Substitutions in an antibody Fv designed against Fibrobacter Cas2

The target is the CRISPR-associated endoribonuclease Cas2 from Fibrobacter: MKYLVAFDISNSRRRGRMVKLCLATGFRVQKSVFESFLDSVQVASFENEAEKIIDPDTDSVRLYPIDARADEGVRIVGCGKRIENPAFKVL

The starting Fv, with VH and VL each numbered sequentially, is: VH: EVQLVESGGGLVQPGGSLRLSCAASEFIFSEYPMSWVRQAPGKGLEWVSVIATKGNTKYADSVKGRFTISRDNSKNTLYLQMNSLRAEDTGVYYCARLDQSYLDYWGQGTLVTVSS VL: DIQMTQSPSSLSASVGDRVTITCQASQDIDDLLNWYQQKPGKAPKLLIFDATTLQTGVPSRFSASGSGTDFTFTISSLQPEDIATYYCHQGLPMPFTFGQGTRLEIK

The predicted pose of the binder on its target:
């Protein structure tokens, strides 16, 4: 399933580690926002790894599940092209 | 130091196919997304495709449906299968490593010439 | 797609000169702007990433600044080995896009 992963991490070392984690299964769409493709096992793994990366007092990570209907409904203002692969729709 | 070596370029007729390879060494290949970038003779750089560490892919519109990026992490090798080649696909094809938002290491490229 | 516009397209300068190249993005890319050097017959080489950070081993005469849409690349004292084409690159959304390049020559 597609997830929108958004994070707020001010420390550059921890932020770089989060970006590396997100790039395992997805691609950046905004500076701190990724579109990732995760099954249920991968979501649990992602959450476990993210917990090891973040400082819970200052950092946050949010995972929003995006089903096919929601993905078709995505609207873009400004630039930002939907980039399709076999596992998800064009944005 | 990271090393990337492309191979598989050559002369091919329009409509033909080629498979490019990029051998990676001196880093943990499976931990990095990888990209192909091309450069037509005398022209600028054009991004072609990227593959995530777990295999998800994205393509430039100009190659979508014709090119397939793939990787074999056990062989430290990146591939680009190019089908239905056109004259405008002519250029040097570079393999590059993606770190965060930038392409930090590049191979020396392999030349693809599509000409009748 | 985000268009990247470099200025100038080419320039000629003397050894020791200060050289400035600009890059403009068609929309806000925060600091996700990178600079590459490509010497004749060679592959591109990353010089600067995330707008201002020098890649390891890059001489300190290279620097850059900017954020949002307007970015500047500077060589403080031009050396003979700096003959190259310089490209900016936005790394925010796919497709990645490059400026058209700035060809730098020594006069």

All structures and changes in binding described here are computed predictions, not laboratory measurements.

The variant VH K54L with VL F96W is predicted to bind more tightly than the starting Fv and becomes the parent. In CDR-H2, leucine keeps the backbone hydrogen bond and packing with target A24, though it loses the lysine's contact with target T25. VL 96, in CDR-L3, has no consistent contact as either residue. An uncharged side chain may suit the small, nonpolar A24, but the contacts do not explain the gain.

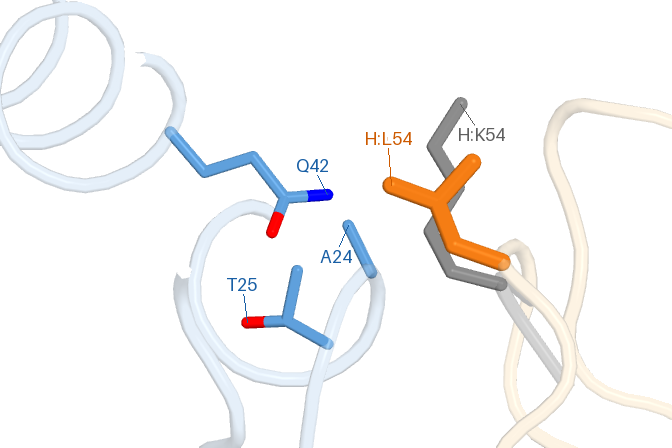
VH K54L beside target A24, T25 and Q42, with the old side chain in gray, the new one in orange and target residues in blue. Here and below, any dashes link polar atoms that lie close in one sampled model; the text goes by what most predictions agree on, which may be fewer bonds.

VH Y32R/L54F/T57L with VL D30L is predicted to bind far more weakly than the parent. The variant cannot be placed reliably, so only the old contacts offer clues. Leucine cannot form the salt bridge that VL D30, in CDR-L1, makes with target K31, and phenylalanine may be too bulky beside target A24. VH Y32 and T57 only graze target K20 and F27, respectively.

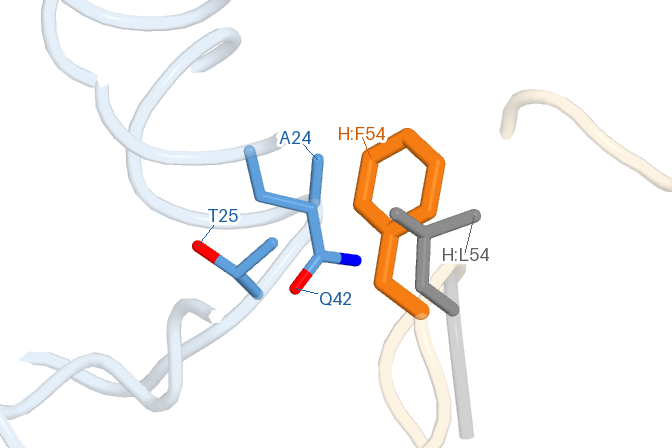
VH L54F laid onto the parent's pose, near target A24, T25 and Q42.

Predicted binding is essentially unchanged by VH V50I/N56I, both in CDR-H2, so the parent stays. VH I50 rests against target F27 as the valine does. VH 56 trades a hydrogen bond to the target T25 backbone for packing against target T25, F27, F37 and P86, while VL L92 loses contact with target R28. The gains and losses may cancel.

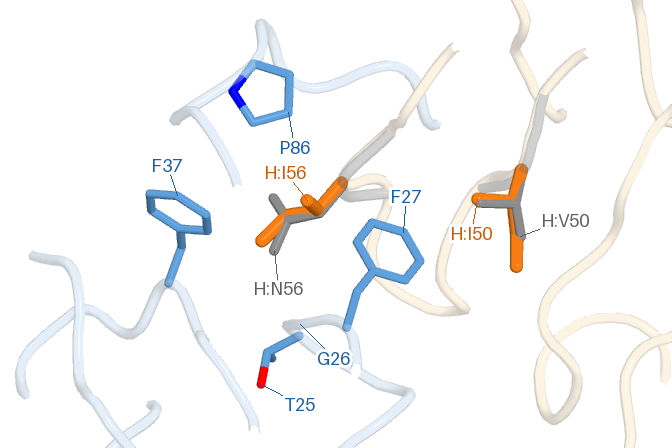
VH V50I/N56I with target T25, G26, F27, F37 and P86, the parent laid onto the variant's pose.

VH L54I with VL M94L is predicted to bind more tightly and is carried forward. Isoleucine retains the backbone bond and packing with target A24 and also reaches target T25, as VH A52 now does. In CDR-L3, leucine takes over from methionine against target F27. A closer nonpolar fit is plausible, but either substitution could be responsible.

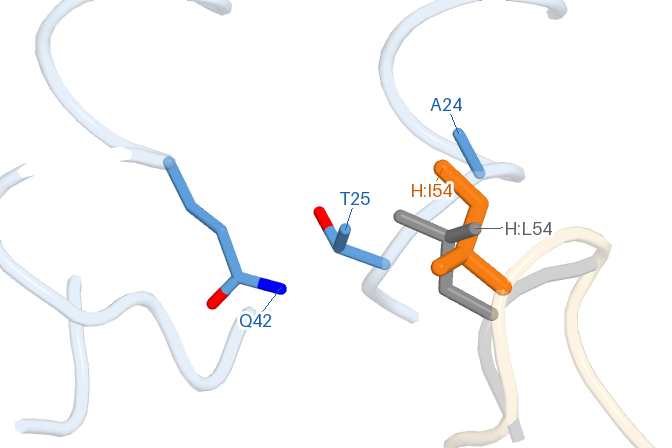
VH L54I next to target A24, T25 and Q42.

With VH A52F/T53V/N56Q and VL D30Y, the Fv is predicted to bind much more weakly. The pose shifts, and VH 53, 54 and 56 lose their hydrogen bonds to the backbone of target L23, A24 and T25. VH V50 leaves target F27, and VL Y30 touches target K31 without the salt bridge. Phenylalanine in place of the small VH A52 may push CDR-H2 out of position, though its effect is not isolated.

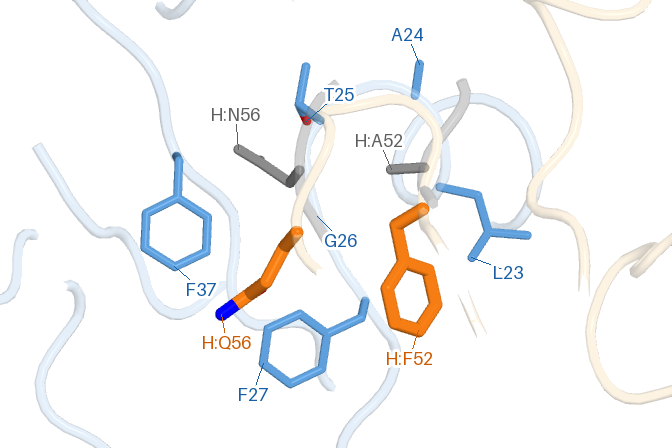
VH A52F/N56Q with target L23, A24, T25, G26, F27 and F37.

VH L98V/S101E with VL Q27V/P93W is also predicted to bind far more weakly, and its position on the target is uncertain. In the parent, VH L98 of CDR-H3 lies against target L23, and VL Q27 of CDR-L1 hydrogen-bonds to the target C79 backbone. Valine may be too short for the first role and lacks the polar group for the second. VH S101 and VL P93 only brush target R28, where larger replacements might not fit.

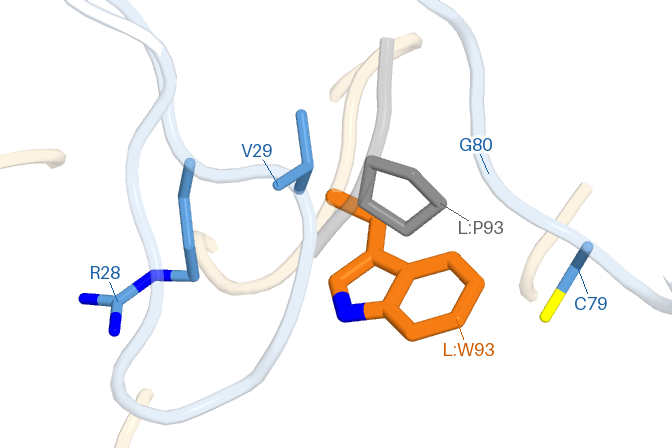
VL P93W near target R28, V29, C79 and G80.

Much weaker binding is predicted for VH P33K/I54L. No dependable pose emerges. The parent's VH P33, in CDR-H1, sits against target L23, a nonpolar neighbor that probably suits a long, charged lysine poorly. Leucine at VH 54 is tolerated in an earlier parent, which makes the lysine the likelier cause.

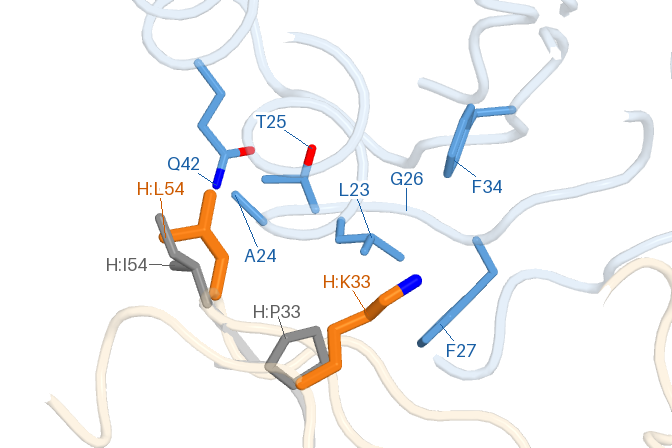
VH P33K/I54L laid onto the parent's pose, with target L23, A24, T25 and F27 among the residues drawn.

VH I54L/N56V/K58Q with VL T52S is predicted to bind more tightly and becomes the parent. VH V56 gives up the hydrogen bond to target T25 and packs against target T25, F27 and F37. VH Q58, also in CDR-H2, keeps the lysine's contacts with target F27 and I83 and adds a hydrogen bond to the target E84 backbone. Elsewhere, VH D99 gains a salt bridge with target K20, while VH Q100 loses a hydrogen bond to target G16. VH 54 keeps its contacts, and VL 52, in CDR-L2, has no lasting ones. Since similar packing by VH I56 brought no net gain, the glutamine may matter more, although no variant tests it alone.

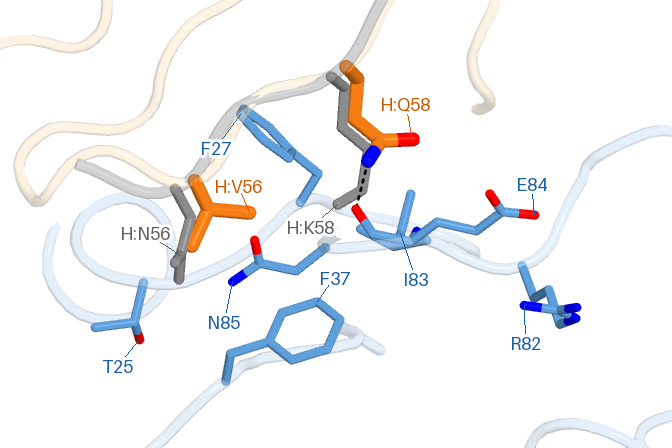
VH N56V/K58Q among target T25, F27, F37, I83 and E84.

The pair VH V50P/V56D is predicted to bind far more weakly. Both new residues still touch target F27, but VH 56 loses target T25 and VH A52 slips from target F27 to T25. A new salt bridge between VH K64 and target E84 does not compensate. Placing a carboxylate against target F27 and F37 is probably costly, and proline may distort the start of CDR-H2.

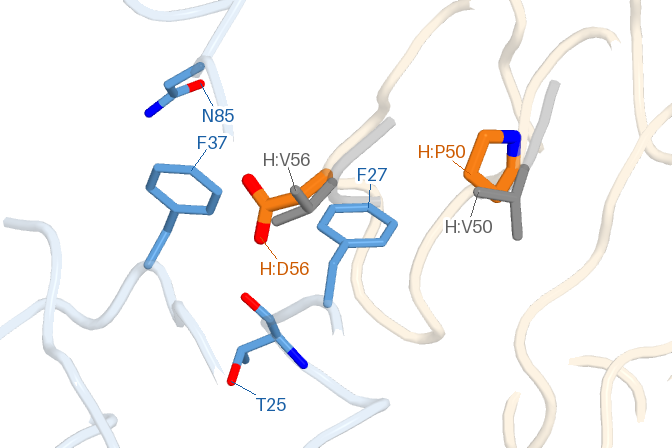
VH V50P/V56D with target T25, F27, F37 and N85.

VH T53I with VL D30E is predicted to bind more weakly. Isoleucine preserves the backbone bond to target L23 and the packing against target A24. Glutamate still touches target K31 but forms no salt bridge, which suggests that side-chain length matters at VL 30 as well as charge. Losing the threonine hydroxyl could also contribute.

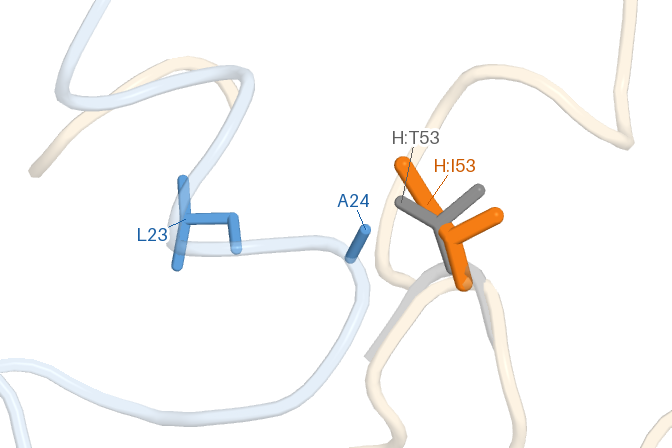
VH T53I beside target L23 and A24.

For VH V50T/L98S, the prediction is again weaker binding. Threonine stays against target F27, but serine loses the leucine's contact with target L23. VH A52 also leaves F27, and the salt bridge from VH D99 to target K20 disappears. Despite new hydrogen bonds from VH E31 and Q100, small polar residues seem a poor match for this hydrophobic surface.

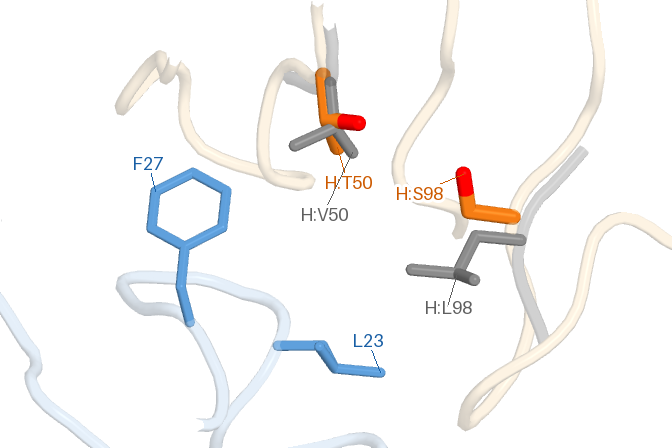
VH V50T/L98S with target L23 and F27.

VH L54G with VL L32Q is predicted to bind much more weakly. Glycine keeps the backbone bond to target A24 but has no side chain to cover A24 and T25, and neighboring VH T53 loses its hold on target L23 and A24. In CDR-L1, glutamine replaces packing against target R28 with a hydrogen bond. Lost nonpolar contact and a more flexible CDR-H2 are both plausible causes.

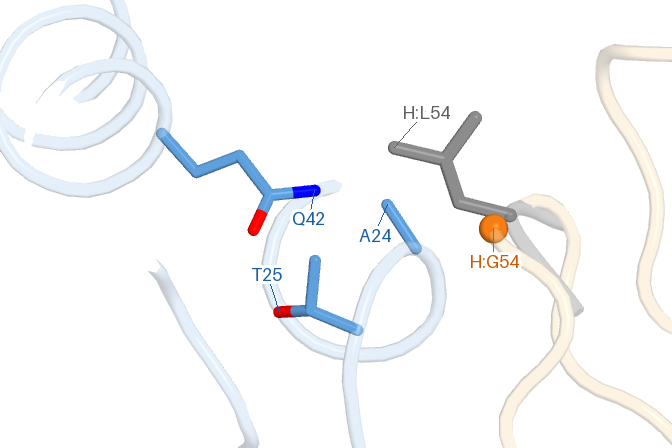
VH L54G near target A24, T25 and Q42.

Combining VH S101N with VL Q27L/D30E/L32V gives a variant predicted to bind far more weakly. VH N101 gains a hydrogen bond to target R28, but the shorter VL V32 hardly reaches that residue. VL L27 loses the hydrogen bond to target C79, and neither VL E30 nor VL D31 forms a salt bridge with target K31. The losses along CDR-L1 probably outweigh the new bond.

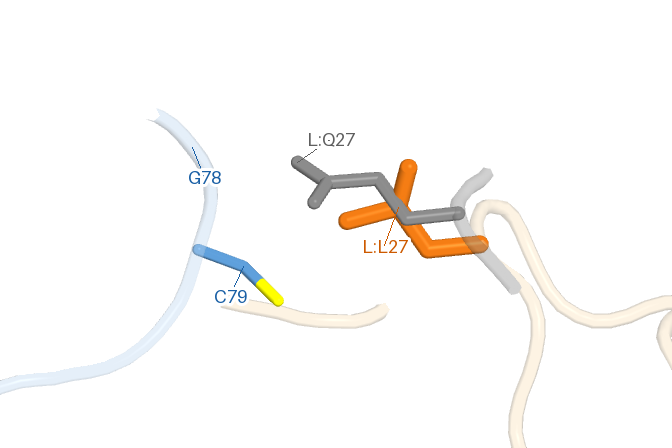
VL Q27L beside target G78 and C79.

VH V56L/T57A is predicted to bind more tightly and takes over as the parent. Leucine stays against target F27 and F37 and reaches target N85 instead of T25, while VH 57 remains at the fringe of the interface. VH T53 gains a hydrogen bond to the target L23 backbone, and VH K64 a salt bridge with target E84. The longer leucine may fill the aromatic patch better, or the alanine may let the loop settle.

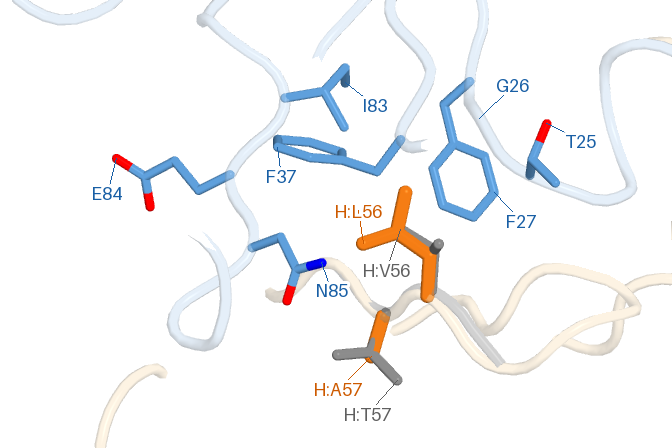
VH V56L/T57A with target T25, F27, F37, E84 and N85.

VH P33A/I51Q is predicted to bind about as tightly as the parent and is not kept. Alanine only skims target L23, where proline packs, and VH 51 in CDR-H2 has little contact with target F27 either way. A new hydrogen bond from VH Y32 to target K20 may offset the lost packing.

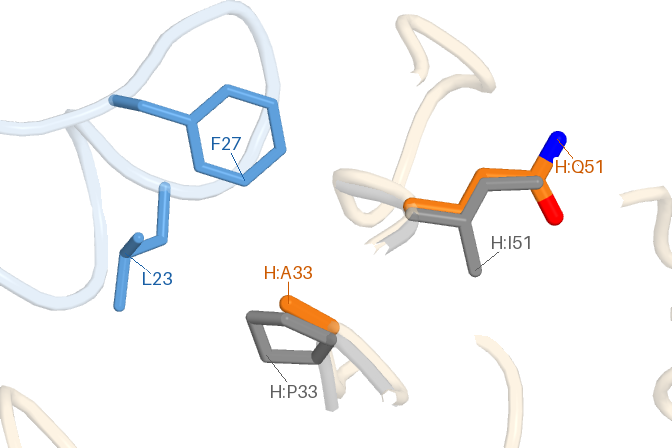
VH P33A/I51Q near target L23 and F27.

The best design overall carries VH K54L/N56L/T57A/K58Q and VL T52S/M94L/F96W. It has a confidently modelled interface and is predicted to bind far more tightly than the starting Fv: VH: EVQLVESGGGLVQPGGSLRLSCAASEFIFSEYPMSWVRQAPGKGLEWVSVIATLGLAQYADSVKGRFTISRDNSKNTLYLQMNSLRAEDTGVYYCARLDQSYLDYWGQGTLVTVSS VL: DIQMTQSPSSLSASVGDRVTITCQASQDIDDLLNWYQQKPGKAPKLLIFDASTLQTGVPSRFSASGSGTDFTFTISSLQPEDIATYYCHQGLPLPWTFGQGTRLEIK

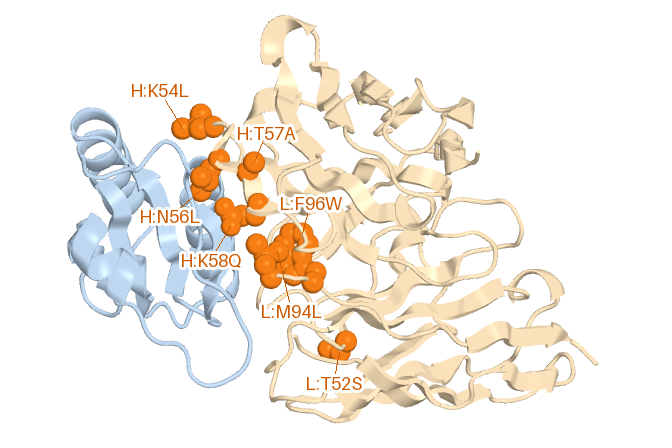
The final complex, with the target in pale blue, the Fv in pale orange and side chains that differ from the start as orange spheres.

Against this target, the predictions favor nonpolar cover for the helix residues L23 and A24 and the strand residues F27 and F37. That means compact side chains at VH 33, 50 and 52, leucine or isoleucine at VH 54, and leucine at VH 56, VH 98 and VL 94, with VL L32 against target R28. Around this core, they favor hydrogen bonds to the target backbone from VH T53, the VH 54 backbone, and the glutamines at VH 58 and VL 27. Salt bridges complete the interface: VL D30 and D31 with target K31, VH D99 with target K20, VH D61 with target K81, and VH K64 with target E84.

The predictions disfavor variants with charge at VH 33 or 56, aromatic bulk at VH 52 or 54, glycine at VH 54, proline or threonine at VH 50, or a shorter residue at VH 98. The same holds for every replacement tried at VL 27, 30 and 32, even glutamate for aspartate. Because the substitutions always come in combination, each of these preferences is an inference.